Point mutations in a minibinder designed against an ImmA/IrrE family metallo-endopeptidase

The target was an ImmA/IrrE family metallo-endopeptidase from Lactobacillaceae, or possibly one domain of it: MGKYENEAVVLAREYNTSNPFCICKNMGIPIEYINVDNPLGDTIYLDSSPVILLSNTIEEESKKYVVCAHELGHVVLHNGIQNYYLLNRTTKRKMESEADRFANGLLEKFSIDEFGVSYDYFINGDSYKGKGV

The starting design was a 76-residue minibinder: MSDDDDDEEELRRAIRKVQAKIERLARKKPPGGQISLEDLREIAAAAEGVSSEELRKEIIRLVNEANERLKERARR

In silico complex, binder last:
């Protein structure tokens, strides 16, 4: 397990949950849904406090978790630096990779804890729903 | 005037500034355009010094309304 994946697991244990929405609630990080087509997620700062934004165009519930966990990764790992306009492309790519790895570590745990399934199954599970609902 | 009345007036002023900024940004958008997340950073800056759940919720509501109106205009 890599460094950033492990940080996500440690955070989940600290808050007794691997659900990124619950972690945000416990950390006092608001999550707001906004009518923009892209990007699907972002983190903005109002008076130095983070707000996670999720696009209303996200159709799959599992994708909402992926985007939320990625943005939480930015809050935890980068504290707004990822938005700095002077960042070079290599540093921006590194920070995006770190947030992705954080999200993967968190949601791998979440998939097991909540549903007893692999992360791959959790991500693809929406394509198999709908029988009898 | 109580402290609650002063806070309420400060919130109202911030909402007016935010609303004016959103309206100016929306007027400049081309057909099919929308208030962007970069625009949201400008909108948030217009209300600097005021931090409340109420202001945050109002900013999001106003942006969502503006983007719905922009989408409706594009269909015409």
């Amino acid at each position: 397990m890599g460094k950033y994946e492990n940080e996500a697991v440690v955070l989940a244990r600290e808050y007794n949950t691997s659900n990124p929405f619950c972690i945000c609630k416990n950390m006092g990080i608001p999550i707001e849904y906004i009518n923009v087509d892209n990007p699907l997620g972002d983190t903005i700062y109002l008076d130095s406090s983070p707000v996670i934004l999720l696009s209303n165009t996200i159709e799959e519930e599992s994708k909402k978790y992926v985007v939320c966990a990625h943005e939480l990764g930015h809050v935890v790992l980068h504290n707004g630096i990822q938005n700095y306009y002077l960042l070079n492309r290599t540093t921006k790519r590194k920070m995006e990779s770190e947030a992705d790895r954080f999200a993967n570590g968190l949601l791998e745990k979440f998939s097991i804890d909540e549903f007893g399934v692999s992360y791959d199954y959790f991500i693809n599970g929406d394509s198999y729903k709908g029988k009898g609902v | 005037m109580s402290d609650d009345d002063d806070d309420e007036e400060e919130l109202r002023r911030a909402i007016r500034k935010v609303q004016a900024k959103i309206e100016r940004l929306a007027r400049k958008k081309p057909p099919g355009g929308q208030i962007s997340l970069e625009d949201l950073r400008e909108i948030a800056a217009a209300a600097e010094g005021v931090s409340s759940e109420e202001l945050r919720k109002e900013i999001i509501r106003l942006v969502n309304e503006a983007n719905e109106r922009l989408k409706e205009r594009a269909r015409r």

The site centered on target strand residues E32 to I34, the loop from N35 to L40, and the strand running from G41 to L46. The binder met this surface with its second and third helices and with loop residues. Both the complexes and their binding outcomes were computed, and none was measured. Each variant was made from, and compared with, the current lead, which was initially the starting design.

K57Y, in the binder's third helix, ranked worse. The lysine had formed a salt bridge with target E32, whereas the tyrosine only rested against that residue. An aromatic contact was apparently a poor exchange for a positive charge beside the carboxylate.

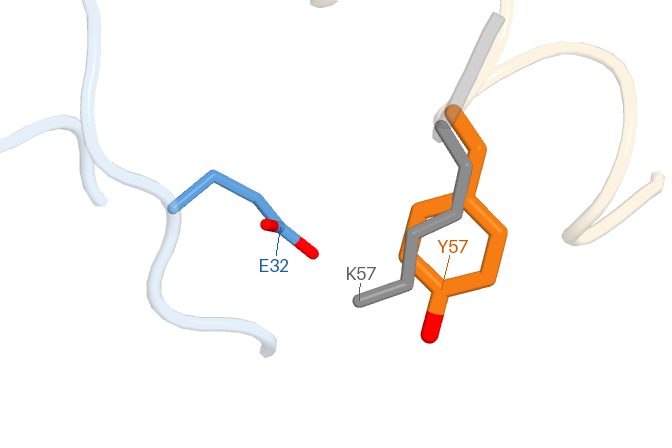
Binder mutation K57Y beside target E32, with the old side chain in gray, the new one in orange and target residues in blue. In every panel, a dashed line is a polar contact in that particular model; the description keeps to bonds found in a majority of the models.

Q34N, in a binder loop, gave a predicted loss. The glutamine had lain against target V36 and hydrogen-bonded to the backbone of target D37. Asparagine only grazed these residues. It has the same amide on a side chain one carbon shorter, so the likely problem was reach.

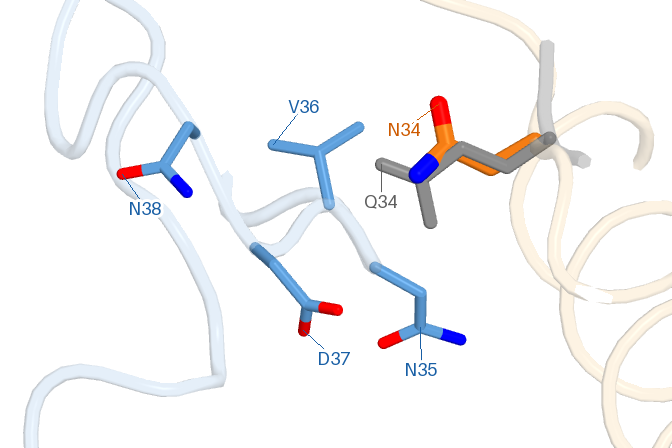
Binder mutation Q34N with target N35, V36, D37 and N38.

R56Y, in the third helix, ranked worse than the current lead. The arginine had contacted target P30, E32, L46 and V51 and formed a salt bridge with E32. The variant adopted a different pose, in which the tyrosine met target I34, P39, D42 and L53 and hydrogen-bonded to D42. The result therefore reflected a rearranged interface as well as a changed side chain.

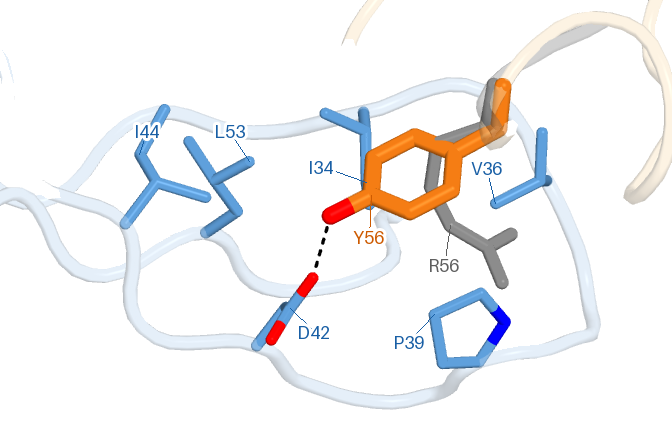
Binder mutation R56Y, with the old binder laid onto the new pose, and target I34, V36, P39, D42, I44 and L53.

A44Y, in the second helix, left the ranking essentially unchanged. Both side chains touched target L46, and the larger ring found no new partner. Elsewhere, binder L40 lost contact with target I34, binder R41 lost its salt bridge to target D42, and binder S51 left target D47. The contacts did not explain why these losses cost so little.

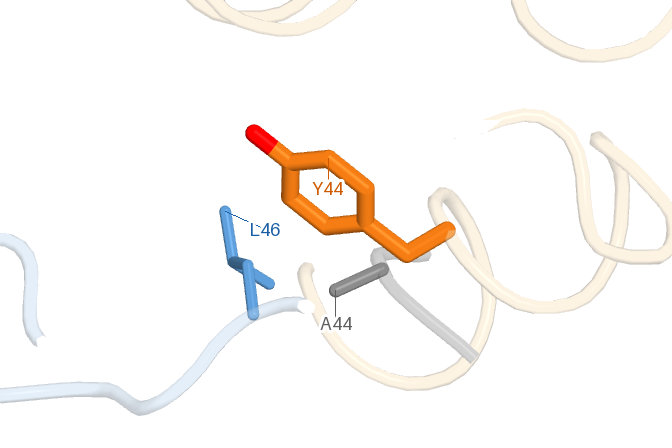
Binder mutation A44Y with target L46.

A predicted loss followed Q34L. Leucine gave up the glutamine's contact with target V36 and its hydrogen bond to the D37 backbone, and only brushed target N35. Together with Q34N, this suggested that the position needed both length and a polar tip to engage the target loop.

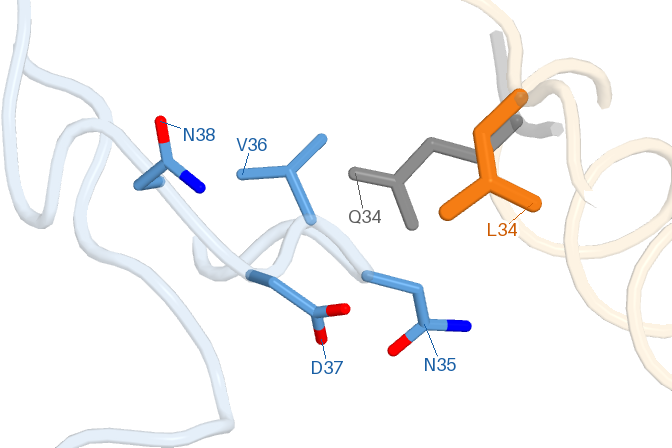
Binder mutation Q34L with target N35, V36, D37 and N38.

E68D, in the third helix, ranked better and became the current lead. Glutamate and aspartate both hydrogen-bonded to target N35, so the contacts offered no clear reason for the gain. The shorter side chain may have held the same bond with less flexibility to give up.

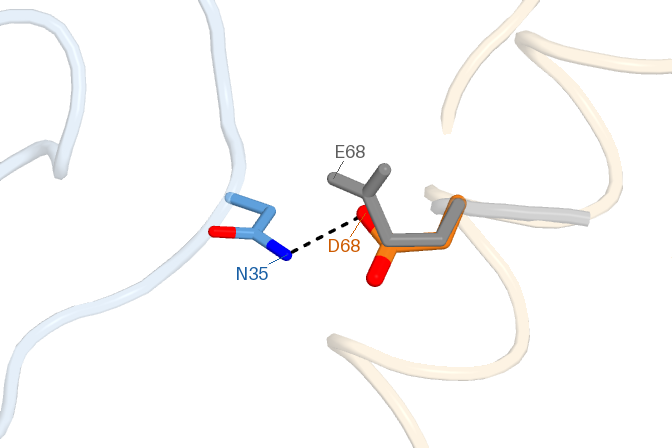
Binder mutation E68D with target N35.

R56Q produced a large predicted loss. Glutamine still lay against target P30, L46 and V51, but a neutral hydrogen bond replaced the arginine's salt bridge to E32. Because the nonpolar partners were retained, the result pointed to the charge pairing as an important part of the arginine's contribution.

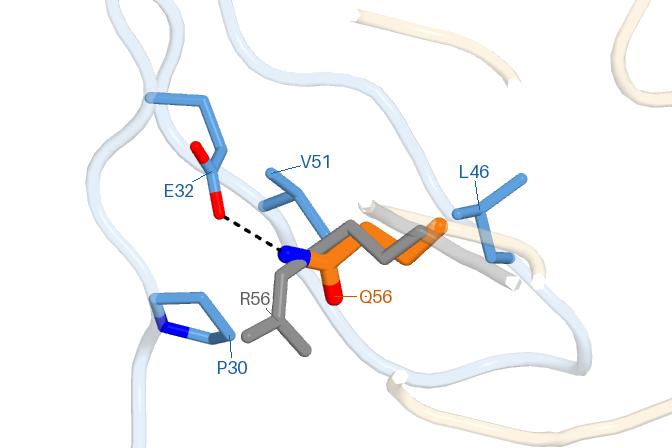
Binder mutation R56Q with target P30, E32, L46 and V51.

N64S, also in the third helix, ranked far worse. The asparagine had hydrogen-bonded to the backbone of target Y33 and N35 while fitting against I34 and N35. Serine kept only the N35 backbone bond, probably being too small to fill the same space. Binder R41 also lost a hydrogen bond that it made to target N83 in the current lead. New contacts from binder L37 to target G41 and from binder I60 to target I34 did not compensate.

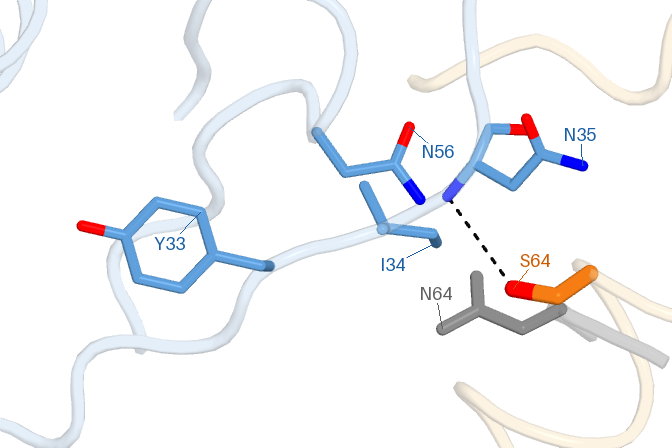
Binder mutation N64S with target Y33, I34, N35 and N56.

With R41A, in the second helix, the design ranked worse. The arginine had formed a salt bridge with target D42 and had both touched and hydrogen-bonded to N83. Alanine made no lasting contact with the target, consistent with a need for a long polar side chain to reach these partners.

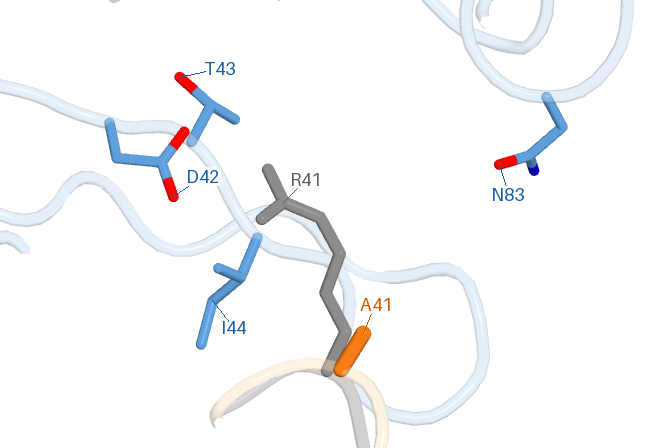
Binder mutation R41A with target D42, T43, I44 and N83.

R56A brought a large predicted loss. Of the arginine's partners, alanine retained only target V51, giving up P30, L46 and the salt bridge to E32. Binder S51 moved from target D47 to L46, hydrogen-bonding to its backbone and to target S49, but this evidently did not make up for the missing arginine.

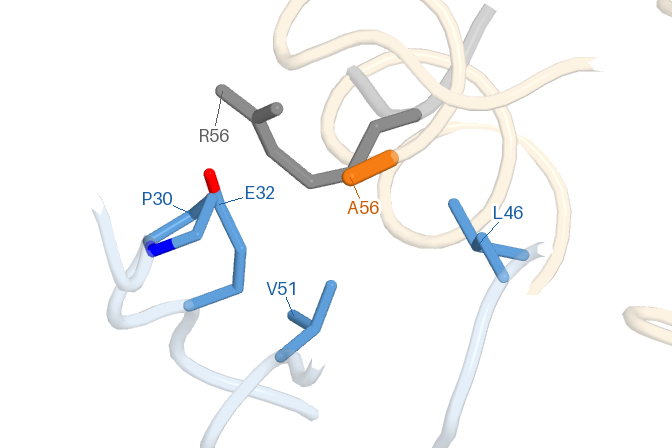
Binder mutation R56A with target P30, E32, L46 and V51.

L37F, in the second helix, gave a predicted gain and was carried forward with E68D as the current lead. Leucine had contacted target V36, P39 and D42. Phenylalanine kept these partners and added I34, N38, G41 and L53, suggesting that its broad ring better filled the largely nonpolar space between the target loop and strands. Elsewhere, binder S51 shifted from target D47 to L46 and bonded to its backbone, and binder K57 settled against target E32. Binder N64 lost its bond to the target Y33 backbone, so that bond appeared dispensable in this design.

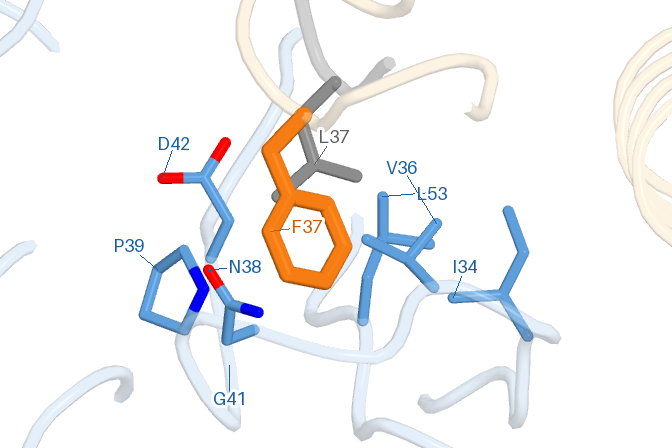
Binder mutation L37F with target I34, V36, N38, P39, G41, D42 and L53.

R56N ranked far worse than this new lead. The short, neutral asparagine made only glancing contact with target P30, E32, L46 and V51 and formed no salt bridge. Binder Q34 also ceased to rest against target D37. A small amide seemed to supply neither the arginine's reach nor its charge pairing.

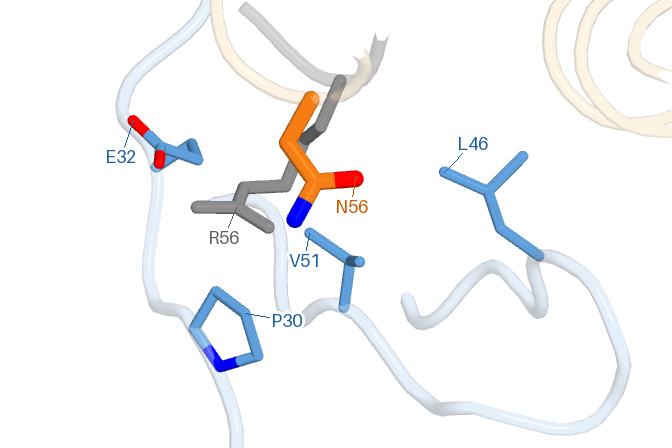
Binder mutation R56N with target P30, E32, L46 and V51.

R56A, now made in the lead carrying F37, again ranked worse, though by less than before. Alanine once more touched only target V51. Binder E53 came close to target E32, a potentially repulsive pairing, while binder K57 no longer lay against E32 nor binder Q34 against target D37. Binder S51 gained a hydrogen bond to target S49, and binder L55 reached target L46. The contacts did not establish why the loss was smaller.

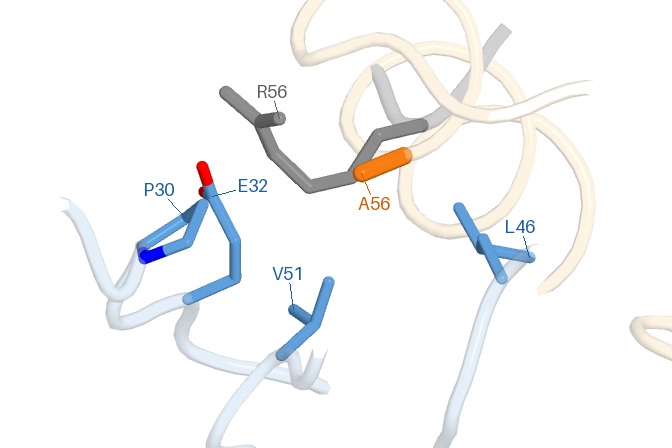
Binder mutation R56A, in the design carrying F37, with target P30, E32, L46 and V51.

I60V, in the third helix, made no appreciable difference to the ranking and was not kept. Isoleucine had touched target E32 and I34, while the smaller valine touched only E32. The I34 contact may have been expendable because other binder residues, including F37 and V63, also covered that side chain.

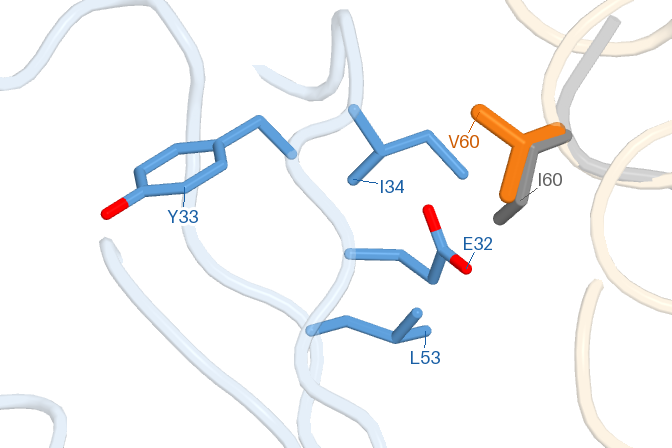
Binder mutation I60V with target E32, Y33, I34 and L53.

L40I, in the second helix, ranked about level with the current lead, which was retained. Isoleucine preserved the leucine's contact with target I34 and added I44 and L53. However, binder F37 lost target N38 and binder I59 lost target L46, so the gains and losses may have cancelled.

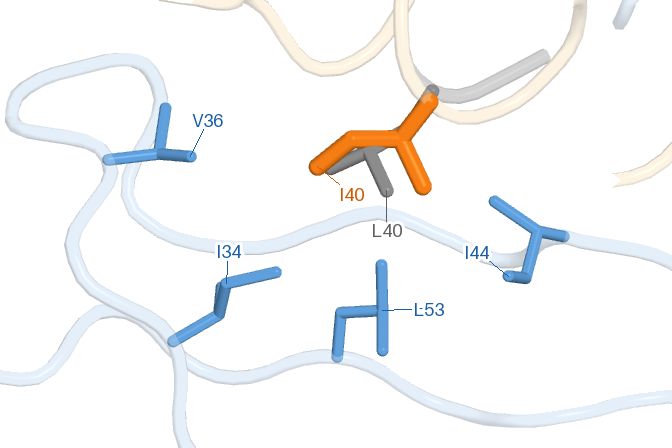
Binder mutation L40I with target I34, V36, I44 and L53.

L40A resulted in a predicted loss. Alanine no longer reached target I34 and only skimmed I44 and L53. Binder F37 lost target N38, and binder R56 and I59 both lost target L46, although binder L55 gained it. Since isoleucine had been tolerated, the position appeared to need hydrophobic bulk more than a particular branching pattern.

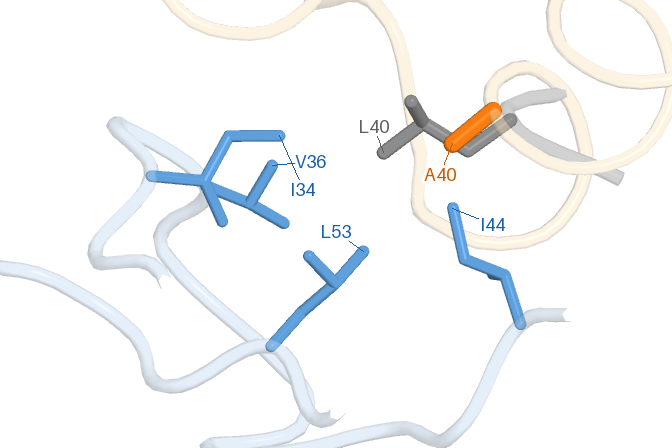
Binder mutation L40A with target I34, V36, I44 and L53.

The best design overall carried E68D and L37F. It ranked far better than the starting design, and its interface was predicted with confidence. Its sequence was: MSDDDDDEEELRRAIRKVQAKIERLARKKPPGGQISFEDLREIAAAAEGVSSEELRKEIIRLVNEANDRLKERARR

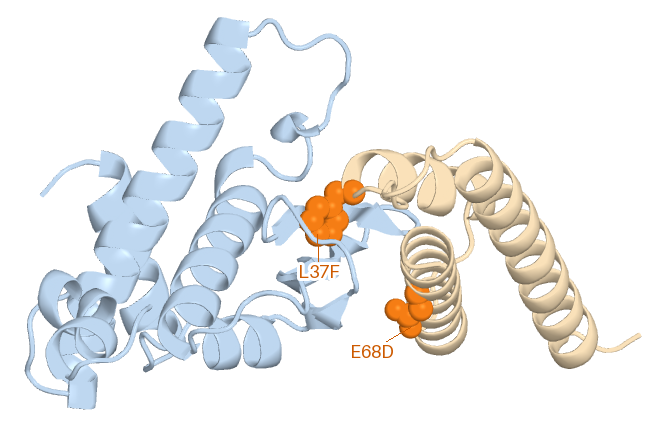
The whole final complex, with the target in pale blue, the binder in pale orange and the side chains that differ from the start as orange spheres.

Taken together, the predictions favored a binder with a hydrophobic center and well-placed polar groups around it. At the center, phenylalanine was preferred to leucine at binder position 37, where it spanned target I34, V36, P39 and L53. Binder position 40 was served by leucine or isoleucine against target I34, and position 60 accepted isoleucine or valine. Extra bulk at position 44 brought no predicted benefit.

Around this center, the predictions favored positive side chains opposite the target's acids: binder R56 and K57 at target E32, and binder R41 at target D42 and nearby N83. Every replacement of R56 ranked worse, including glutamine, which kept much of the packing. Along the target loop, the preferred residues were binder Q34 at the D37 backbone, binder N64 against I34 and the N35 backbone, and aspartate over glutamate at binder position 68 beside N35. The changes to avoid, according to the predictions, were removing the positive charge at binder positions 41, 56 or 57, shortening the amides at 34 or 64, making position 34 nonpolar, and trimming position 40 to alanine.